The target was a bleomycin resistance protein from Dyadobacter: MLTDINPKLPMRDKAVTKDFYLNKLGFEQFGSDIYEDYLMVKKDNIQIHFFEFKEIDPKENYGMVYIRTNDIEKWYQLALDQKVSIPTAGHLQIKPWRQKEFAILDPDSNLLTFGESL

The starting design was a 68-residue minibinder: SLPTYLVSVKGDDIDVEEFEAEDEEAAVAEAEVAAEEIAAENGWSIDKSIVTLFEKDGEDFVFVRLIK

Backbone model:
Amino acid sequence: MLTDINPKLPMRDKAVTKDFYLNKLGFEQFGSDIYEDYLMVKKDNIQIHFFEFKEIDPKENYGMVYIRTNDIEKWYQLALDQKVSIPTAGHLQIKPWRQKEFAILDPDSNLLTFGESL
Amino acid sequence: SLPTYLVSVKGDDIDVEEFEAEDEEAAVAEAEVAAEEIAAENGWSIDKSIVTLFEKDGEDFVFVRLIK
Repeated sequence: MLTDINPKLPMRDKAVTKDFYLNKLGFEQFGSDIYEDYLMVKKDNIQIHFFEFKEIDPKENYGMVYIRTNDIEKWYQLALDQKVSIPTAGHLQIKPWRQKEFAILDPDSNLLTFGESL
Repeated sequence: SLPTYLVSVKGDDIDVEEFEAEDEEAAVAEAEVAAEEIAAENGWSIDKSIVTLFEKDGEDFVFVRLIK
């Protein structure tokens, strides 16, 4: 039985990524913080890991995750209040497949899509 | 042709209704009435429900405002 899956995304600067996820999005750091090239964050039942990739071009970063929530309006308002980057087509909307969705970009242009089923 | 809107009501679950209205303010007024109906039909408390207005743009409905 597989038990979990956790995405691993690139980051250029651990301190920048830490500030974004902890202070803007309300995630918590966990695990050991002694490794300068790695970061683990969690919120509720999900984890996101980051590996250092200083040379990544944000315009070429295809790191992406889909996060399911039962509270999408709260997360959308948080993104607006914290002035998190929302791509042009990423504002809150209902898709033809009956998902409420919005998307944000983190500091390295990883794409986080939030979804809630109708 | 009038713009198409959608009201989303989240109580214990989510239910939606599409409607046409002349503008956003007319859409808000109609959405408030529809939301009361949706909550009543589902047995949800409107006061504890999240009510959100969307406007049709192509095949998608794009966020307009949080009503309550």

The site combined a helical patch of the target, including E73 and Y76, with strand residues such as Q93, I94, K95, K100 and E116, and loop residues such as N70, L92 and L118. Every residue numbered 70 or above here belongs to the target, and all lower numbers to the binder.

The binder presented a sheet, whose fourth strand paired with the target through backbone hydrogen bonds, F61 to I94 and F63 to L92. Its K10 formed salt bridges with E73 and E116 and a hydrogen bond to the backbone of N70. All structures and changes in binding that follow were computed, and none was measured. Each candidate was made from the best design so far, the incumbent, and compared with it.

## Candidate 1: F54L and F61Y

Together, F54L and F61Y were predicted to bind far worse. F54, on the binder's third strand, had rested against the target's L92, Q93, I94 and K100, while F61 took part in the strand pairing. The candidate could not be placed reliably on the target, so neither the smaller side chain at 54 nor the added hydroxyl at 61 could be singled out. The starting design remained the incumbent.

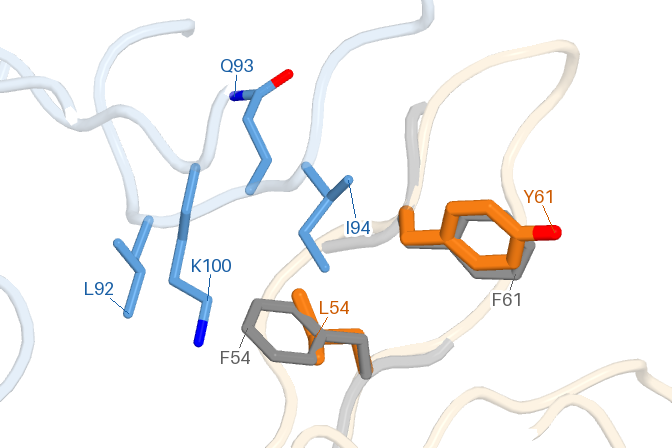
F54L and F61Y are shown with the target's L92, Q93, I94 and K100, with old side chains gray, new ones orange and target residues blue. Here and below, any dashes link polar atoms that lie close in one sampled model; only those that persist from model to model count as bonds in the text.

## Candidate 2: L6R and F54Y

The pair L6R and F54Y was also predicted to be severely damaging. L6, on the first strand, had shared the target's I94 with F54. Both substitutions brought polar groups to this greasy contact, a plausible cost, although no dependable complex emerged to show it.

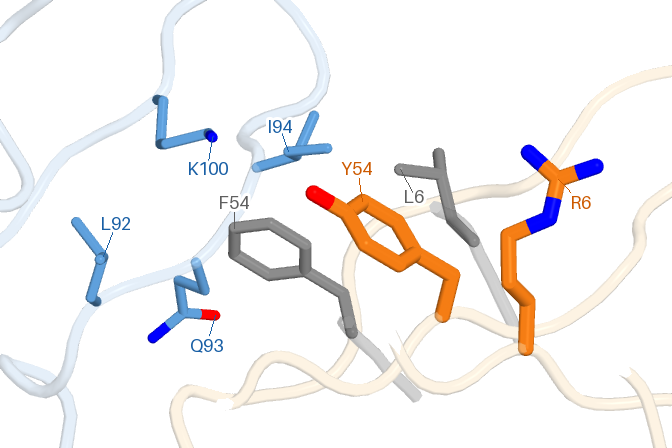
F54Y and L6R appear with the target's L92, Q93, I94 and K100.

## Candidate 3: S8D

S8D alone was predicted to bind better. Serine, on the first strand, had hydrogen-bonded to the target's K100, and aspartate turned that contact into a salt bridge. The new carboxylate also sat near the like-charged E73, but the attraction to lysine apparently outweighed the repulsion. This candidate became the incumbent.

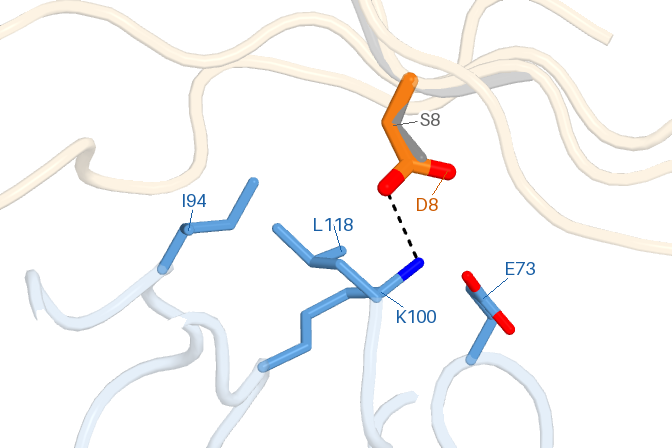
S8D is shown among the target's E73, I94, K100 and L118.

## Candidate 4: I50A

With I50A, predicted binding was far worse. The isoleucine, on the third strand, had leaned against the target's E73, whereas alanine made no lasting contact. F54 also lost touch with K100, and the binder's K10 came near that same positive charge. Bulk at 50 therefore seemed to support this side of the interface, and isoleucine stayed.

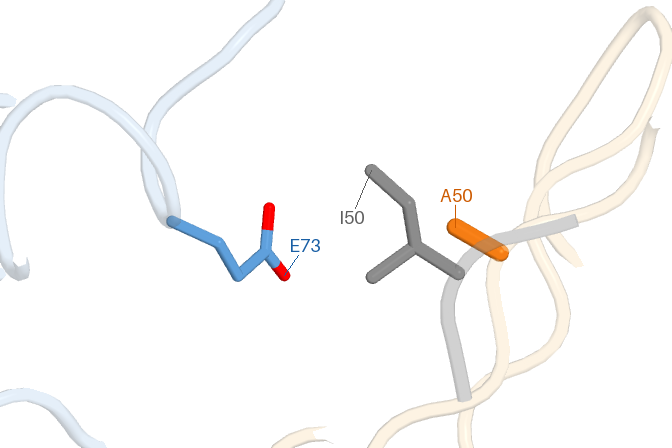
I50A is shown beside the target's E73.

## Candidate 5: F54L and F61L

Combining F54L with F61L was predicted to be highly damaging, and left no trustworthy binding arrangement. Leucine kept both positions hydrophobic but removed the flat rings, including the one spanning the target's L92, Q93 and I94. Greasiness alone was evidently not enough at one or both positions.

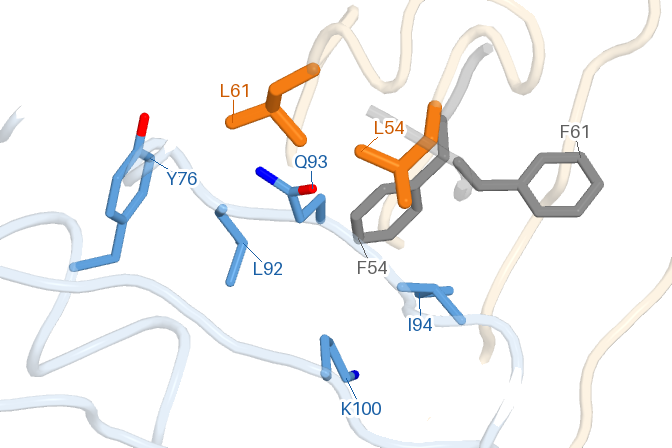
F54L and F61L, laid onto the earlier design's pose, appear with the target's Y76, L92, Q93, I94 and K100.

## Candidate 6: D60Q and F63I

D60Q with F63I was predicted to bind much worse. On the fourth strand, D60 had formed a salt bridge with the target's K95, and F63 had lain against Y76 and L92. The substitutions removed a charge and a ring at once, and without a credible complex their effects could not be separated.

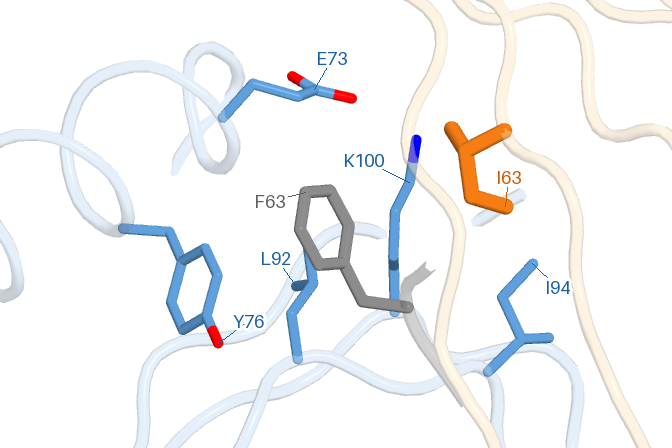
F63I, laid onto the earlier design's pose, appears with the target's E73, Y76, L92, I94 and K100.

## Candidate 7: F54L and E59L

For F54L with E59L, the prediction was again far worse binding, with no reliable placement. E59, in a binder loop, had only grazed the target's P96. Every candidate replacing F54 had now fared badly with a different accompanying substitution, which cast suspicion on the loss of phenylalanine without isolating it.

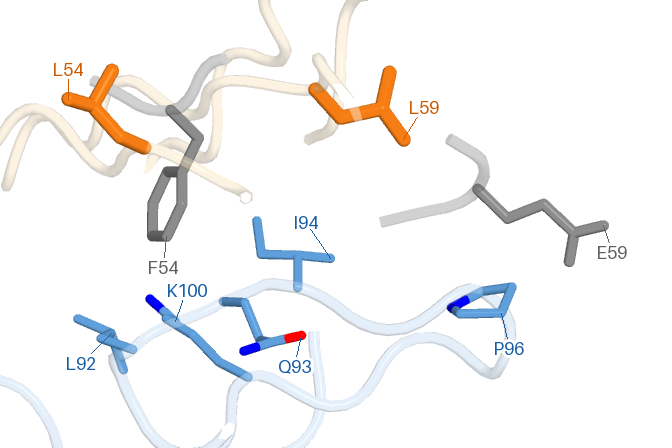
F54L and E59L, laid onto the earlier design's pose, appear with the target's L92, Q93, I94, P96 and K100.

## Candidate 8: D60E and F61I

D60E and F61I together were predicted to be very damaging. Glutamate preserved the charge that had faced the target's K95, though on a longer arm, and isoleucine could in principle keep the backbone bond to I94. Yet no convincing complex formed in the model, hinting that side-chain shape mattered on this strand. The incumbent still carried only S8D.

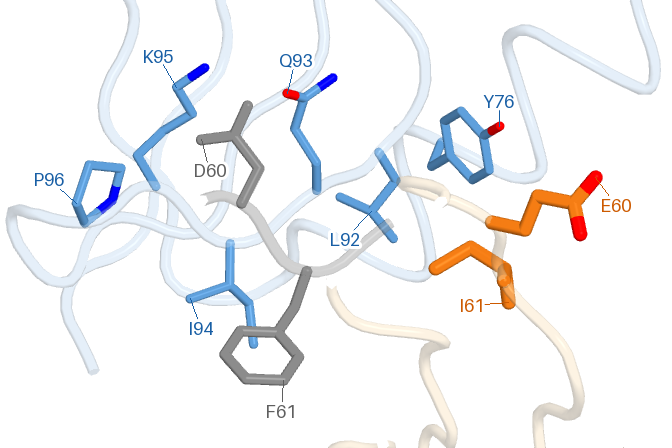
F61I and D60E, laid onto the earlier design's pose, appear with the target's Y76, L92, Q93, I94, K95 and P96.

## Candidate 9: V62S and F63Y

V62S with F63Y was predicted to be advantageous. V62 had only brushed the target's L92 and Q93, while serine hydrogen-bonded to Q93. Tyrosine retained the ring contacts with Y76 and L92 and the backbone bond to L92. Elsewhere, D8 settled against K100 as F54 lost that contact, and D60 came to rest against Q93 instead of K95 while keeping its salt bridge.

The new hydrogen bond was an appealing explanation, but the gain belonged to the pair. Both substitutions joined the incumbent.

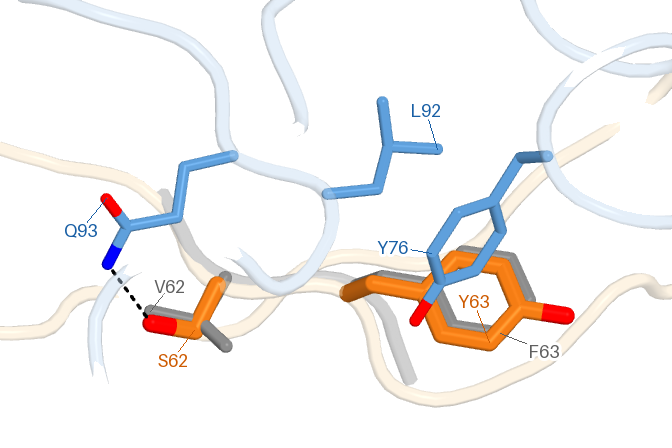
F63Y and V62S are shown with the target's Y76, L92 and Q93.

## Candidate 10: V16L and E25A

V16L and E25A were predicted to be tolerated, leaving binding about the same. On the second strand, leucine reached the target's L118, which valine by now scarcely met. Position 25, in the binder's helix, had no persistent target contact either way. The added hydrophobic contact brought no evident net benefit, and neither substitution was kept.

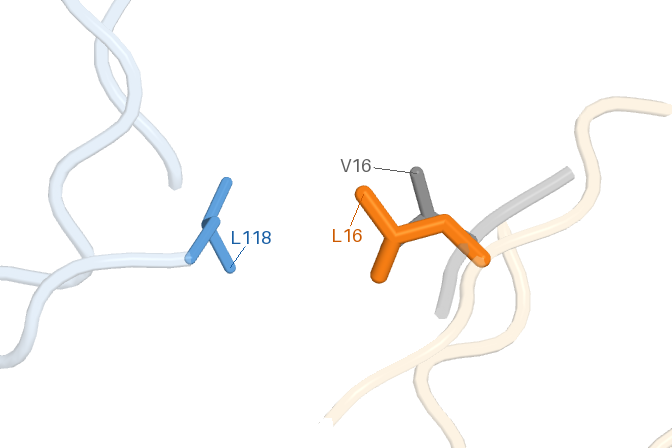
V16L is shown beside the target's L118.

## Candidate 11: I14K and F61Y

Far worse binding was predicted for I14K with F61Y. I14, on the second strand, had nestled against the target's E116 and L118. Lysine might have paired with E116, but it also brought charge to a hydrophobic contact. No dependable complex was found, and since F61Y had appeared in an earlier poor candidate, either substitution could have been responsible.

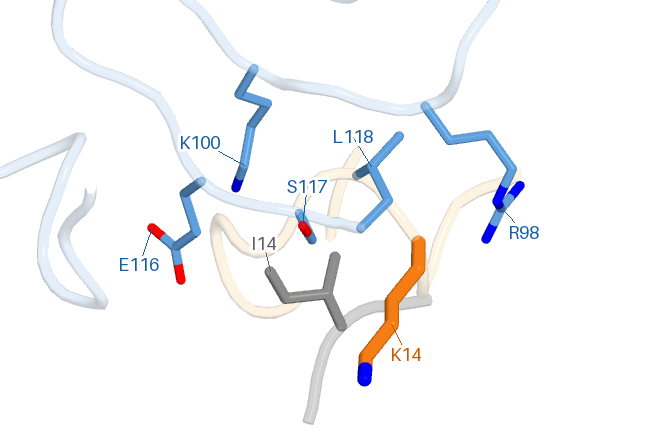
I14K, laid onto the earlier design's pose, appears with the target's R98, K100, E116, S117 and L118.

## Candidate 12: D8G and D60A

D8G plus D60A was predicted to do heavy damage, and the binder's position became uncertain. The substitutions removed the carboxylates that had paired with the target's K100 and K95, respectively. Glycine also tends to destabilize strands, so lost attraction and a looser sheet were both possible causes.

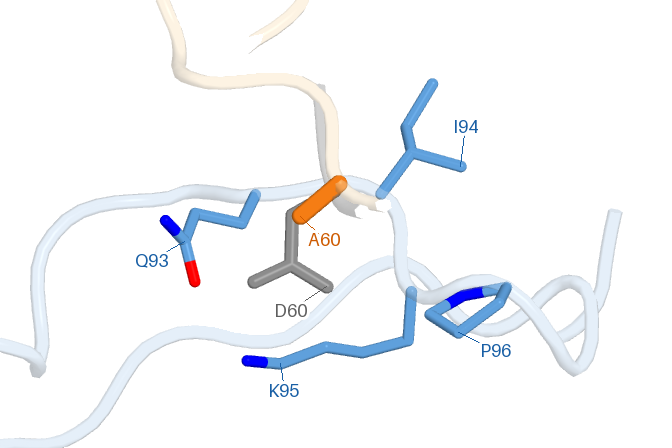
D60A, laid onto the earlier design's pose, appears with the target's Q93, I94, K95 and P96.

## Candidate 13: V16T and F61M

The candidate carrying V16T and F61M was predicted to bind worse. Threonine gave up valine's faint contact with the target's L118. Methionine kept the backbone bond to I94 and added side-chain contact with it. These small changes did not readily explain the decline, and the incumbent stood.

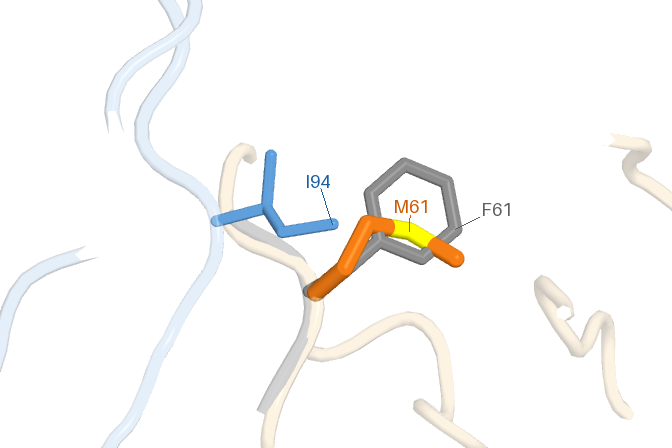
F61M is shown beside the target's I94.

## Candidate 14: G11N and D60N

G11N with D60N was predicted to bind better. Position 11, in a binder loop, had no regular contact with the target before or after. Asparagine at 60 gave up the salt bridge to K95, but stayed against Q93 and hydrogen-bonded to it.

That salt bridge was thus dispensable in this setting. An amide can both donate and accept hydrogen bonds, which suits a glutamine partner, although an indirect contribution from N11 could not be excluded. Both substitutions were carried forward.

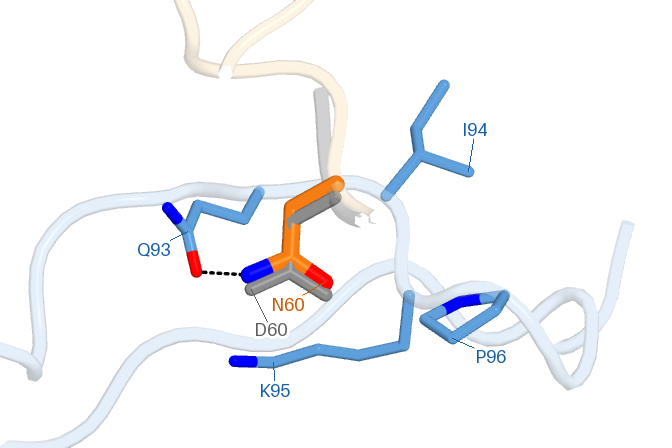
D60N is shown with the target's Q93, I94, K95 and P96.

## Candidate 15: L6I and I14V

Together, L6I and I14V were predicted to be damaging. Isoleucine at 6 still met the target's I94, and F61 gained contact there too. The shorter valine at 14 kept L118 but no longer reached E116. That lost reach may have been the cost, though the altered branching at 6 could also have mattered. Neither was adopted.

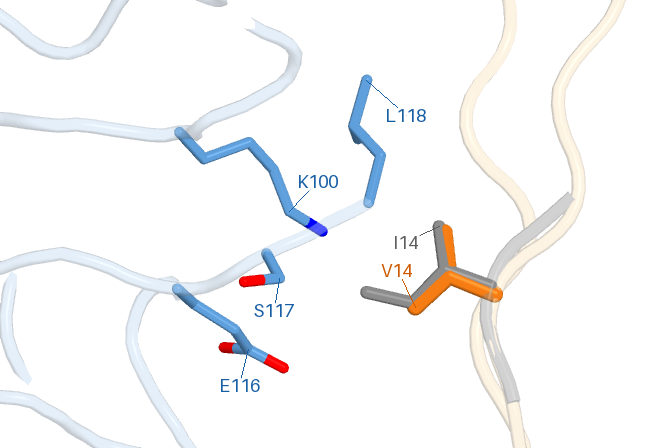
I14V is shown with the target's K100, E116, S117 and L118.

## Candidate 16: A29R and S62I

A29R with S62I was predicted to bind far worse and gave no credible complex. A29, in the helix, had made no sustained contact with the target, whereas S62 had hydrogen-bonded to Q93. Isoleucine could not make that bond and was bulkier than the original valine, but arginine might equally have disturbed the binder's own fold.

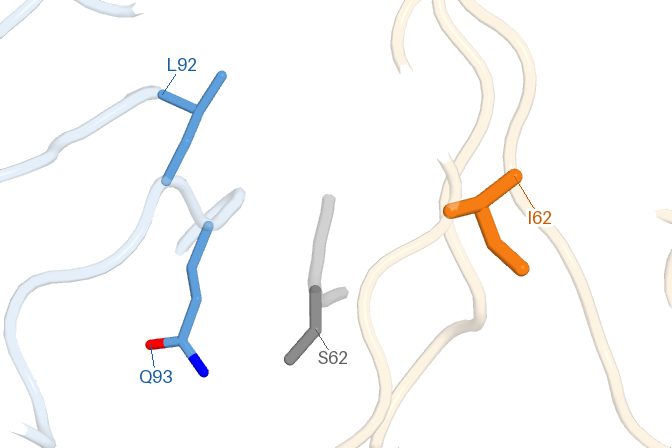
S62I, laid onto the earlier design's pose, appears with the target's L92 and Q93.

## Candidate 17: D8Y

On its own, D8Y was predicted to be severely damaging. It removed the repulsion with the target's E73, but also the salt bridge to K100, and the binder could no longer be placed reliably. Since neutral serine had been workable here, the ring's bulk probably added to the cost of losing the charge. Aspartate stayed.

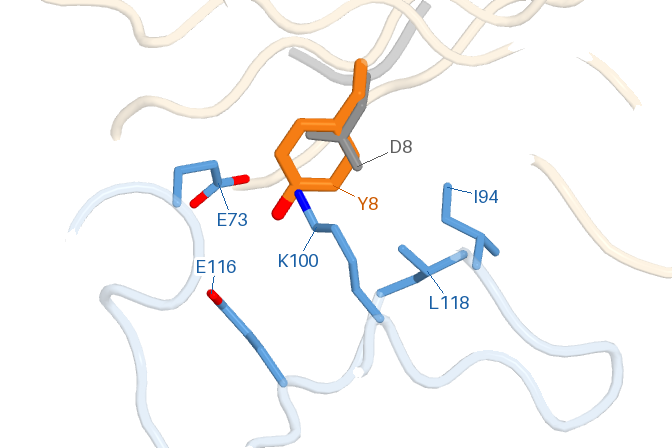
D8Y is shown among the target's E73, I94, K100, E116 and L118.

## Candidate 18: I14H

Predicted binding was worse with I14H. Histidine kept isoleucine's contacts with the target's E116 and L118, and added hydrogen bonds to K100, E116 and the backbone of S117. Meanwhile D8 lost its close fit against K100. The new bonds may not have repaid that disturbance and the cost of stripping water from a polar ring. A richer set of contacts did not make a better design, and isoleucine was retained.

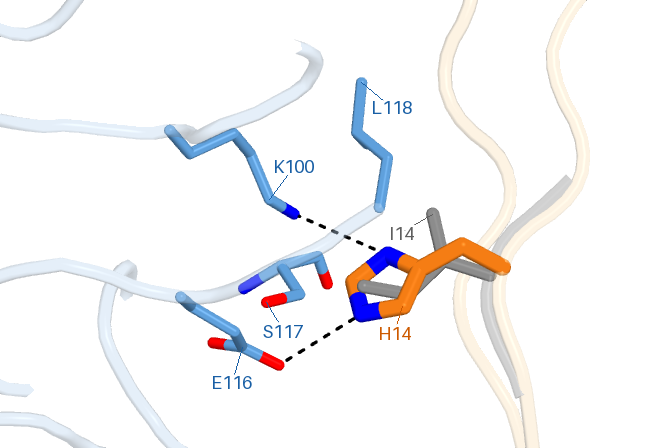
I14H is shown with the target's K100, E116, S117 and L118.

## Candidate 19: L6S

L6S was predicted to bind far worse. Leucine had covered the target's I94, while serine held no stable contact, and the binder shifted on the target. This single substitution suggested that hydrophobic bulk at 6 helped to fix the binder in place. It was not kept.

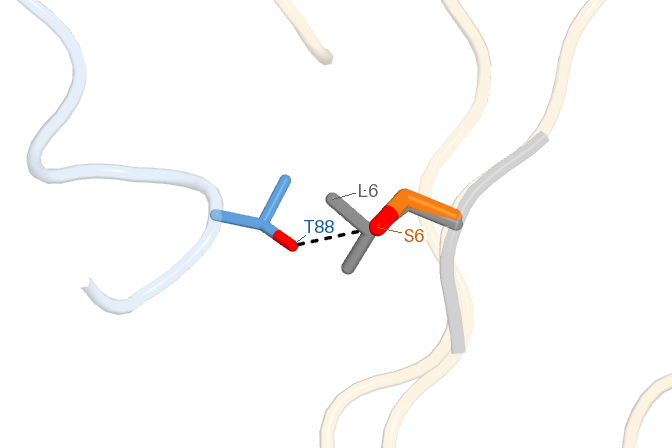
L6S is shown with the target's T88, with the old binder laid onto the new pose.

## What the target wanted

The best design overall was candidate 14: SLPTYLVDVKNDDIDVEEFEAEDEEAAVAEAEVAAEEIAAENGWSIDKSIVTLFEKDGENFSYVRLIK

It carried S8D, G11N, D60N, V62S and F63Y. It was predicted to bind far better than the starting design, and its interface was modelled with confidence.

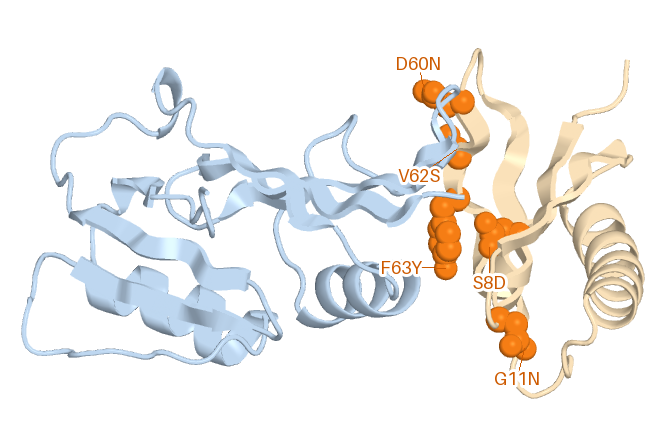
The whole final complex is shown with the target pale blue, the binder pale orange and the side chains that differ from the start as orange spheres.

The predictions favored a strand paired with the backbone of the target's L92 and I94, supported by well-fitted hydrophobic side chains: L6 against I94, I14 against E116 and L118, I50 against E73, and an aromatic ring at 63 against Y76 and L92. They also favored keeping phenylalanine at 54, over L92, Q93 and I94, and at 61, though these positions were only ever changed alongside others.

Among polar contacts, they favored a short acidic side chain at 8 for the target's K100. Small hydrogen-bonding residues facing Q93, N60 and S62, each arrived in a favorable pair. K10 bridged E73 and E116 in the final design but was never varied.

The clearest things to avoid, by these predictions, were shrinking L6 or I50, putting a large ring at 8, and trading the hydrophobic fit of I14 for extra hydrogen bonds.